# Reading an antibody interface on RusA

The antibody Fv studied here covers a face of the endodeoxyribonuclease RusA where a helix presents aromatic side chains among charged and polar ones, with strands and loops alongside. All structures are computed, and every effect described comes from a model's assessment of the predicted interface, not from an experiment.

Target: MKYSFTIPGRMRGLNEYIDSCRRNAKGGGRMKRKEQDWVVFCIRNKFRGVHIKHPVIIHYHWYEPNRRRDLDNIAGFGHKVIQDALVECGVLANDGWKEVCGFTDTFSVSQKEPYITVELEEVIR

Starting binder: VH: EVQLVESGGGLVQPGGSLRLSCAASGFSIEVSLINWVRQAPGKGLEWVSYIFGEEDSTYYADSVKGRFTISRDNAKNSLYLQMNSLRAEDTAVYYCARLGPRYSDGESPWHWGQGTLVTVSS VL: DIQLTQSPSSLSASVGDRVTITCQASQDIYDYLNWYQQKPGKAPKLLIYDADSLQTGVPSRFSGSGSGTDFTFTISSLQPEDIATYYCQQDHDLRPVTFGGGTKVEIK

Predicted complex (target, then binder):
Amino acid sequence: MKYSFTIPGRMRGLNEYIDSCRRNAKGGGRMKRKEQDWVVFCIRNKFRGVHIKHPVIIHYHWYEPNRRRDLDNIAGFGHKVIQDALVECGVLANDGWKEVCGFTDTFSVSQKEPYITVELEEVIR
Amino acid sequence: EVQLVESGGGLVQPGGSLRLSCAASGFSIEVSLINWVRQAPGKGLEWVSYIFGEEDSTYYADSVKGRFTISRDNAKNSLYLQMNSLRAEDTAVYYCARLGPRYSDGESPWHWGQGTLVTVSS
Amino acid sequence: DIQLTQSPSSLSASVGDRVTITCQASQDIYDYLNWYQQKPGKAPKLLIYDADSLQTGVPSRFSGSGSGTDFTFTISSLQPEDIATYYCQQDHDLRPVTFGGGTKVEIK
Repeated sequence: MKYSFTIPGRMRGLNEYIDSCRRNAKGGGRMKRKEQDWVVFCIRNKFRGVHIKHPVIIHYHWYEPNRRRDLDNIAGFGHKVIQDALVECGVLANDGWKEVCGFTDTFSVSQKEPYITVELEEVIR
Repeated sequence: EVQLVESGGGLVQPGGSLRLSCAASGFSIEVSLINWVRQAPGKGLEWVSYIFGEEDSTYYADSVKGRFTISRDNAKNSLYLQMNSLRAEDTAVYYCARLGPRYSDGESPWHWGQGTLVTVSS
Repeated sequence: DIQLTQSPSSLSASVGDRVTITCQASQDIYDYLNWYQQKPGKAPKLLIYDADSLQTGVPSRFSGSGSGTDFTFTISSLQPEDIATYYCQQDHDLRPVTFGGGTKVEIK
């Protein structure tokens, strides 16, 4: 079974998050909350009452406006943000090994509209 | 650059209908949260409705639920508000307001159109 | 719905005065508070977002502060062109966003 949703825009990068944490004791938390709340909104508008009970592999597809950011900078913060949002919405019970057994990333350029596609693939064992 | 242009306002009798349009440029309406917000003469701002996402998720204020229908045409990059069974209290300037996905330095994600006036009067 | 209580509803001040407007939320909205200026016949213009971030192109005499439930908007030195109604708006809960009742600012 596959579930998917789209997050419009670009995720703040890992370097931005680290810099925010260094500037202010609460700066990283403020940035993460804003990114996470946007993802929560996207999830709640796509899914109604979805609670995945089998382990998932999460497939992230990042559509960036250009190639200026390194791939780990693009995805590093976003993995944490998106998985925490899925747990907050109840789509996943937790983000441990029982619930998330793997993930993949692909990266493409979309000059007009950056966005992220997130696919949750259930793994029946 | 992001622009929103409302049109379709006018004078209409109670019980009548009117269709507002919001033409968007500089962004795709498919990937944005688009709201209708209204302001009665001399009054504050009141949220009316939004549409969001691939599934056209819609929400309405209780005061308009069942009478107003928000929709969009992605090919025209345009948003619509169909207003039926209009009442005097629906008299207002209607704004199209975007909450975009962009969260960049020095820029709020909110953008507003200039508004279109709807007058519901005998 | 999250209610925003704005104070005062109106005020008069002289050019050069410091003007302060408050906005109180009915629940914790963190820093999800925006401030708008609206001149007669015009759309609202965003001045401050995220409680304290100045929108590009907005004069530095405008500022915002606060978090949680209590927020303050300040004009450090009132200018004649600042005659307007000012609104706070929360975007923590998007179902729906809500607005304060407004504060009409006039010059004595």

HC and LC mark the binder's heavy and light chains, each numbered sequentially; residues without a chain label belong to RusA. Each mutant is compared with the parent sequence, meaning the best design so far.

## The CDR2 loops and their neighbours

LC Asp50 forms a salt bridge with Lys34 and a backbone hydrogen bond to Arg30. What does glutamate in place of LC Asp50 do?

Result: Predicted binding is about the same, and the parent sequence stays. Glutamate still touches Lys34 but makes neither polar link, suggesting that these links are dispensable.

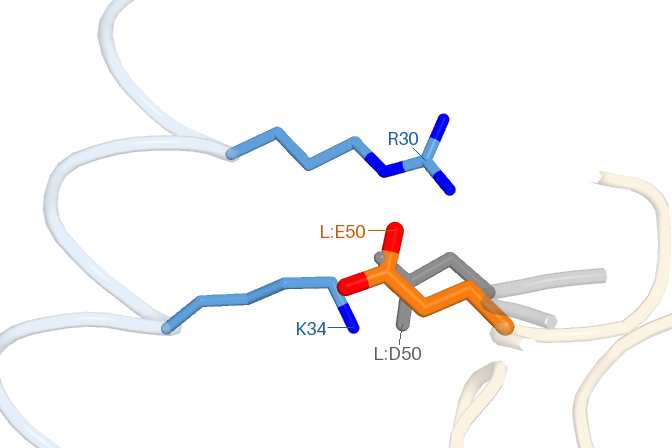
Glutamate in place of LC Asp50 near Arg30 and Lys34, with the old side chain gray, the new one orange and target residues blue. Dashes in these pictures mark polar contacts in a single prediction; the description keeps to bonds found in a majority of the models.

HC Glu54 only grazes Thr6 and Lys46. How does valine in place of HC Glu54 fare?

Result: A predicted gain makes this mutant the parent sequence. Valine has no steady contact here, so contacts do not explain the gain.

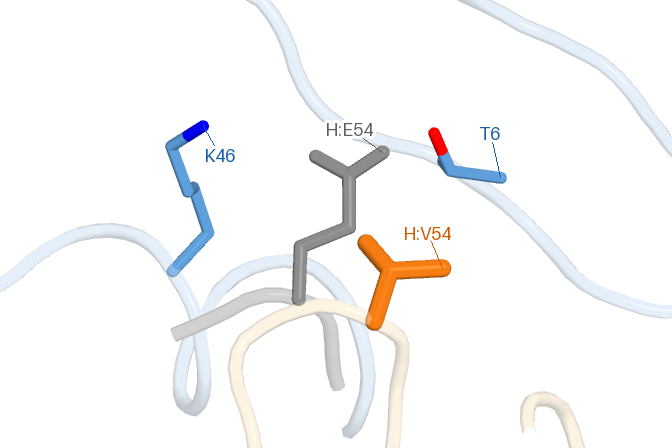
Valine in place of HC Glu54, with Thr6 and Lys46.

HC Tyr50 rests against Phe41. What follows from proline in place of HC Tyr50?

Result: The mutation is predicted to impair binding severely and is dropped. Proline loses Phe41, while Trp38 loses HC Phe52 and gains HC Leu99. Proline restricts the backbone and lacks an amide hydrogen, so it may distort the base of CDR-H2.

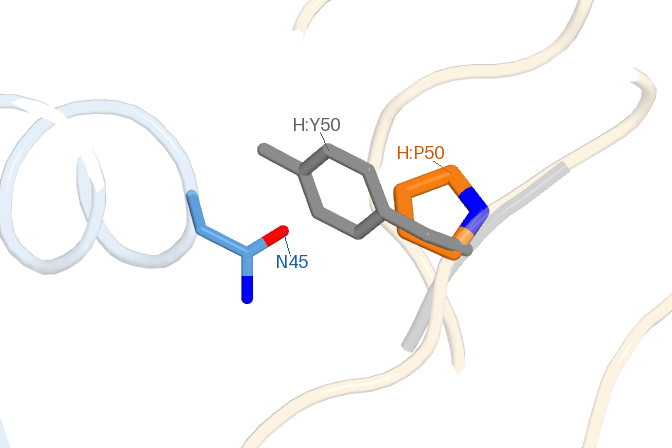
Proline in place of HC Tyr50 near Asn45, with the old binder laid onto the new pose.

HC Ser28 touches Glu113 and hydrogen-bonds to it through the backbone, while HC Tyr50 meets Phe41. What about glycine in place of HC Ser28 with histidine in place of HC Tyr50?

Result: The prediction hardly moves, and neither mutation is kept. Glycine retains the backbone bond, and histidine has no steady contact. Losing Phe41 is therefore unlikely to be the whole reason for proline's effect.

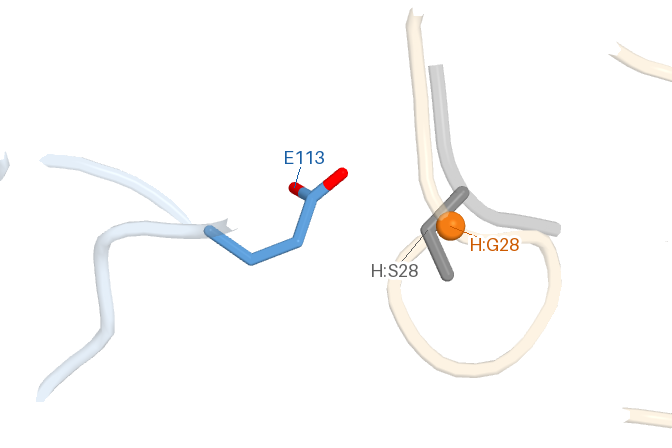
Glycine in place of HC Ser28, with Glu113.

## Around the target helix

HC Val31 touches Pro8 and Glu113, and HC Leu99 just brushes Trp38. What comes of phenylalanine in place of both HC Val31 and HC Leu99?

Result: The pair is predicted to strengthen binding and joins the parent sequence. HC Phe31 meets Glu113 and Tyr115, HC Phe99 and HC Leu33 lie against Trp38, and HC Arg102 bonds to the Arg10 backbone. The rings may fill the interface better, though neither can be credited alone.

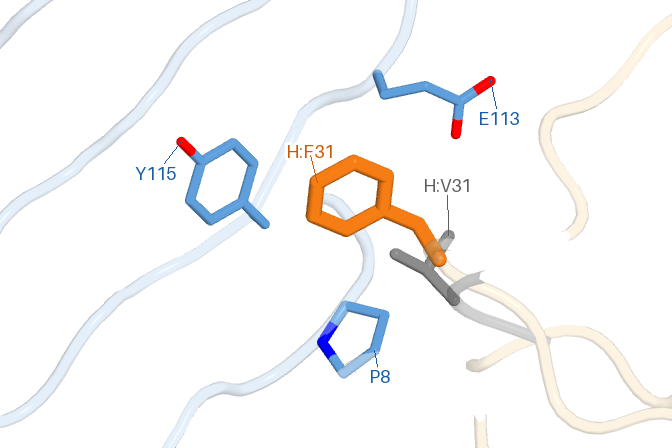
Phenylalanine in place of HC Val31, with Pro8, Glu113 and Tyr115.

HC Glu55 bonds to the Thr6 backbone and pairs with Lys46, while HC Pro101 touches Trp38. How does a mutant fare with leucine in place of HC Glu55 and arginine in place of HC Pro101?

Result: No clear change is predicted, so the parent sequence stands. Leucine nestles among Phe5, Thr6, Cys42, Asn45 and Lys46; arginine touches Gly9 and Trp38 and forms a salt bridge with Glu35. These contacts may merely offset the polar links given up.

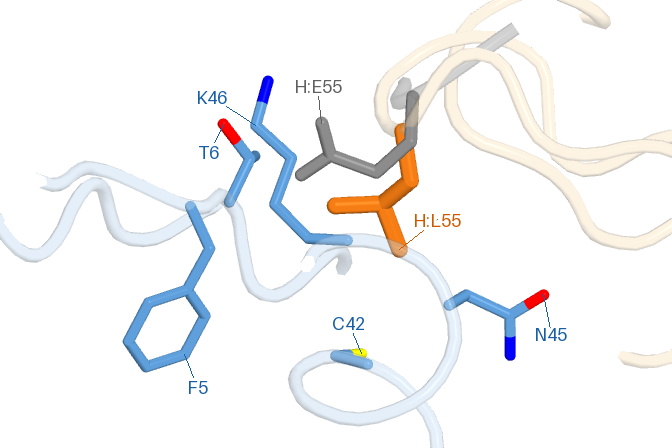
Leucine in place of HC Glu55, with Phe5, Thr6, Cys42, Asn45 and Lys46.

HC Tyr50 touches Phe41 and hydrogen-bonds to Asn45, and LC Tyr30 leans on Arg33. What happens with aspartate in place of HC Tyr50 and leucine in place of LC Tyr30?

Result: Predicted binding holds level, and the mutant is set aside. Aspartate makes no lasting contact, leucine keeps Arg33, and HC Asp105 gains a salt bridge with Arg12. Neither tyrosine appears essential.

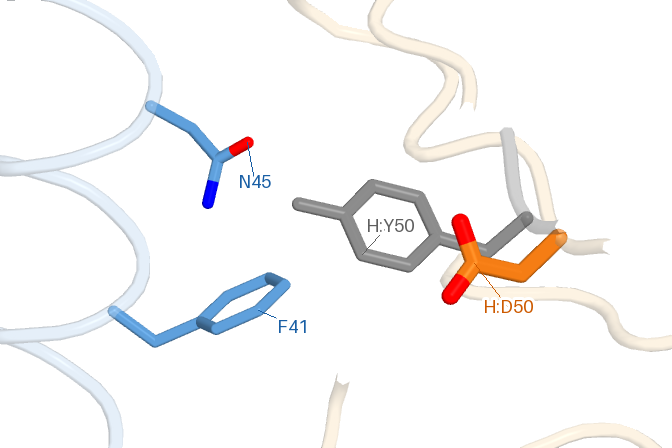
Aspartate in place of HC Tyr50, with Phe41 and Asn45.

HC Phe99 lies against Trp38, while LC Tyr32 touches Lys34 and hydrogen-bonds to Asp37. What is the effect of glycine in place of HC Phe99 with threonine in place of LC Tyr32?

Result: Together they are predicted to improve binding, and both are carried forward. Glycine has no steady contact and threonine keeps Lys34. LC His92 now reaches Asp37, LC Asp50 touches Lys34 and LC Asp52 pairs with Arg30, although HC Arg102 loses Arg10 and Glu35. Smaller side chains may let the light chain settle against the helix, but their separate effects are unknown.

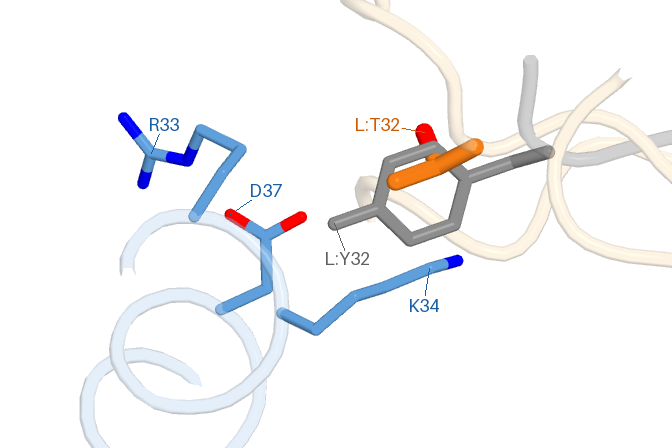
Threonine in place of LC Tyr32, with Arg33, Lys34 and Asp37.

## CDR-H1 and the other contact loops

HC Ser28 touches Glu113, and HC Asp105 pairs with Arg12 while sitting near the like-charged Glu16. What do alanine in place of HC Ser28 and histidine in place of HC Asp105 bring?

Result: They bring a predicted loss and are discarded. Alanine touches Glu113 and adds a backbone bond, and histidine hydrogen-bonds to Arg12. Losing the salt bridge may outweigh relief from repulsion, though either mutation could be responsible.

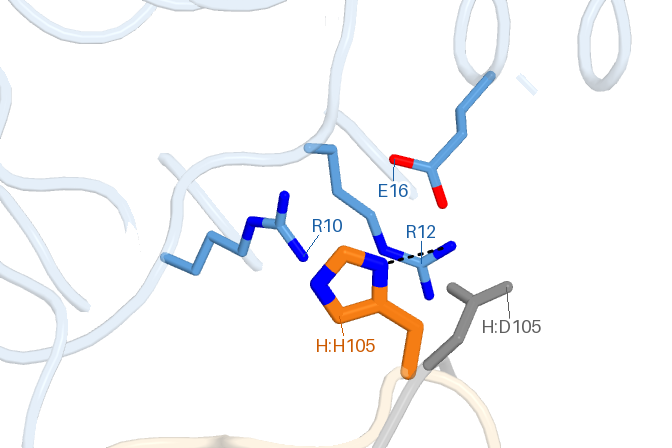
Histidine in place of HC Asp105, with Arg10, Arg12 and Glu16.

What does histidine in place of HC Ser28, the serine lying against Glu113, do on its own?

Result: It is predicted to weaken binding, so serine stays. Histidine reaches Lys112 as well as Glu113, but HC Val54 loses a contact with Pro8 and LC Arg95 approaches the like-charged Arg48. The added bulk may shift the binder unfavorably.

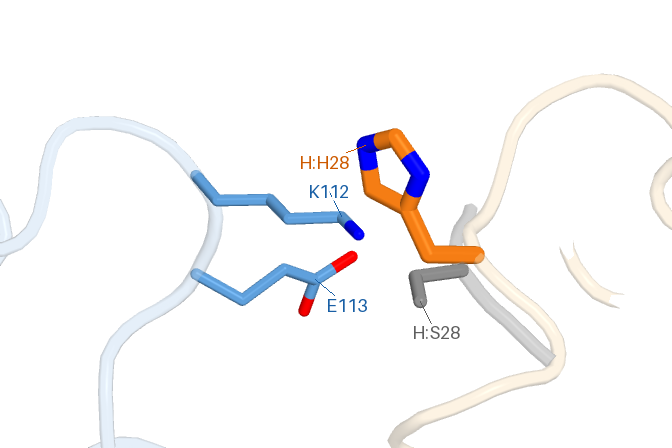
Histidine in place of HC Ser28, with Lys112 and Glu113.

HC Phe31 now sits among Pro8, Glu113 and Tyr115. How does tyrosine in place of HC Phe31 compare?

Result: A predicted loss leaves phenylalanine in the parent sequence. Tyrosine retains only Glu113. Its hydroxyl may be hard to accommodate beside the target's proline and tyrosine rings.

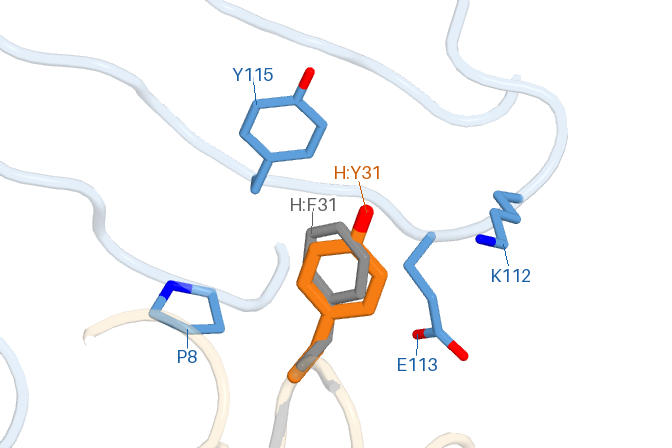
Tyrosine in place of HC Phe31, with Pro8, Lys112, Glu113 and Tyr115.

HC Glu55 links to Thr6 and Lys46, and LC Tyr30 touches Arg33. What follows from lysine in place of HC Glu55 with phenylalanine in place of LC Tyr30?

Result: This pair is predicted to impair binding and is not kept. Phenylalanine holds Arg33, but lysine finds no stable partner and HC Val54 loses Thr6 and Pro8. Reversing the charge beside Lys46 is the likelier cause, though it is not tested alone.

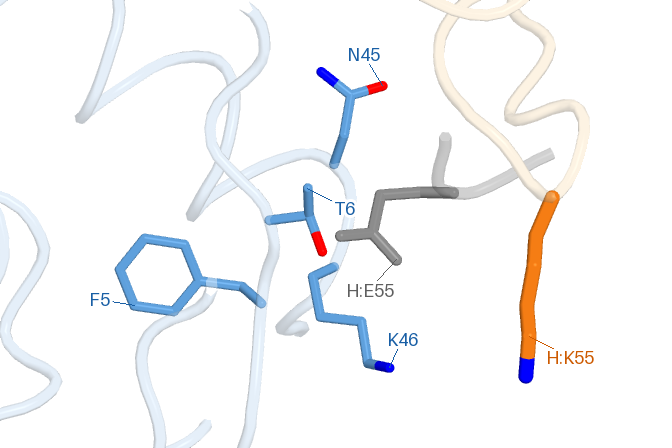
Lysine in place of HC Glu55, with Phe5, Thr6, Asn45 and Lys46.

HC Phe31 contacts Pro8, Glu113 and Tyr115, while HC Pro101 contacts Pro8, Gly9 and Trp38. What about tyrosine in place of HC Phe31 combined with arginine in place of HC Pro101?

Result: The outcome is a predicted loss, and the parent sequence remains. Tyrosine keeps the ring's contacts this time. Arginine bonds to the Pro8 and Arg10 backbones and pairs with Glu35, while HC Ser28 loses Glu113. Given tyrosine's effect alone, the cost of burying its hydroxyl is a plausible cause.

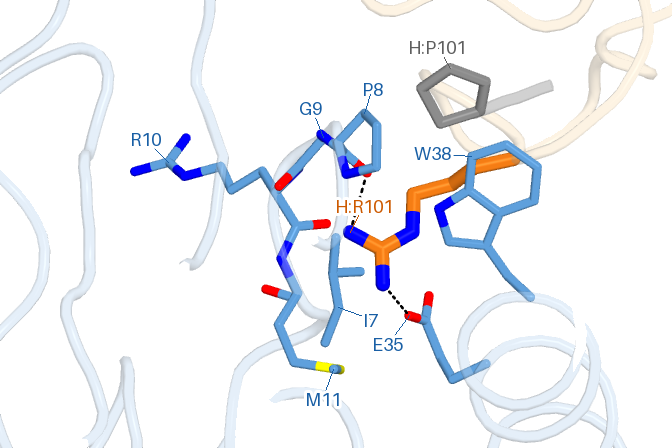
Arginine in place of HC Pro101, with Pro8, Gly9, Arg10, Glu35 and Trp38.

HC Ser28 rests beside Glu113. How does arginine in place of HC Ser28 fare?

Result: Arginine is predicted to weaken binding and is dropped. It touches Glu113 without forming a salt bridge, HC Glu55 loses its Thr6 bond, and LC Arg95 nears Arg48. As with histidine, bulk may disturb the wider fit.

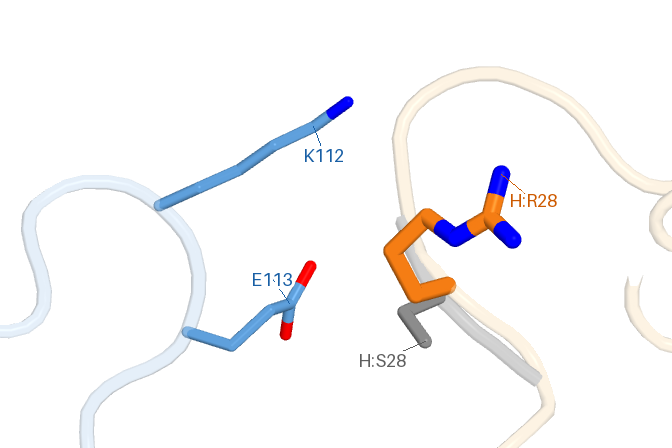
Arginine in place of HC Ser28, with Lys112 and Glu113.

LC Leu94, in CDR-L3, lies against Trp38 and Phe41. What does methionine in place of LC Leu94 do?

Result: Predicted binding is essentially unchanged, and leucine stays. Methionine touches the same rings, so either nonpolar side chain seems to serve.

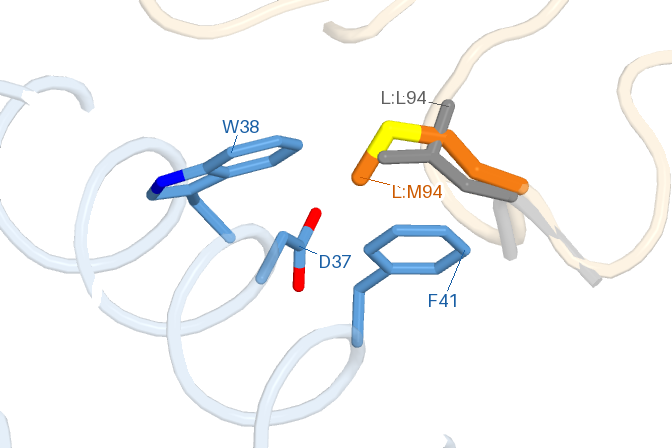
Methionine in place of LC Leu94, with Asp37, Trp38 and Phe41.

## The whole interface

The best design has valine in place of HC Glu54, phenylalanine in place of HC Val31, glycine in place of HC Leu99 and threonine in place of LC Tyr32. It shows a large predicted gain over the start, with a confidently modelled interface.

Final binder: VH: EVQLVESGGGLVQPGGSLRLSCAASGFSIEFSLINWVRQAPGKGLEWVSYIFGVEDSTYYADSVKGRFTISRDNAKNSLYLQMNSLRAEDTAVYYCARGGPRYSDGESPWHWGQGTLVTVSS VL: DIQLTQSPSSLSASVGDRVTITCQASQDIYDTLNWYQQKPGKAPKLLIYDADSLQTGVPSRFSGSGSGTDFTFTISSLQPEDIATYYCQQDHDLRPVTFGGGTKVEIK

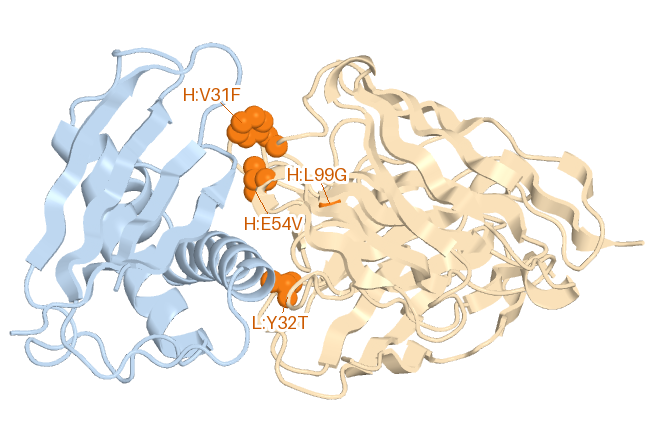
The final complex, with the target pale blue, the binder pale orange and side chains that differ from the start as orange spheres.

The predictions favor nonpolar cover for Pro8, Trp38 and Phe41, supplied by HC Leu33, HC Phe52, HC Pro101 and leucine or methionine at LC 94. They prefer phenylalanine to tyrosine at HC 31 and valine to glutamate at HC 54, and favor small residues at HC 99 and LC 32 as a pair. Around this core, acidic side chains meet basic ones: HC Glu55 pairs with Lys46, HC Asp105 with Arg12, and LC aspartates with Arg30 and Lys34.

The predictions argue against proline at HC 50 and bulky residues at HC 28 and, less certainly, against lysine at HC 55 or histidine at HC 105. Extra contacts at a mutated position are not enough for a predicted gain, so the fit of the whole interface needs checking.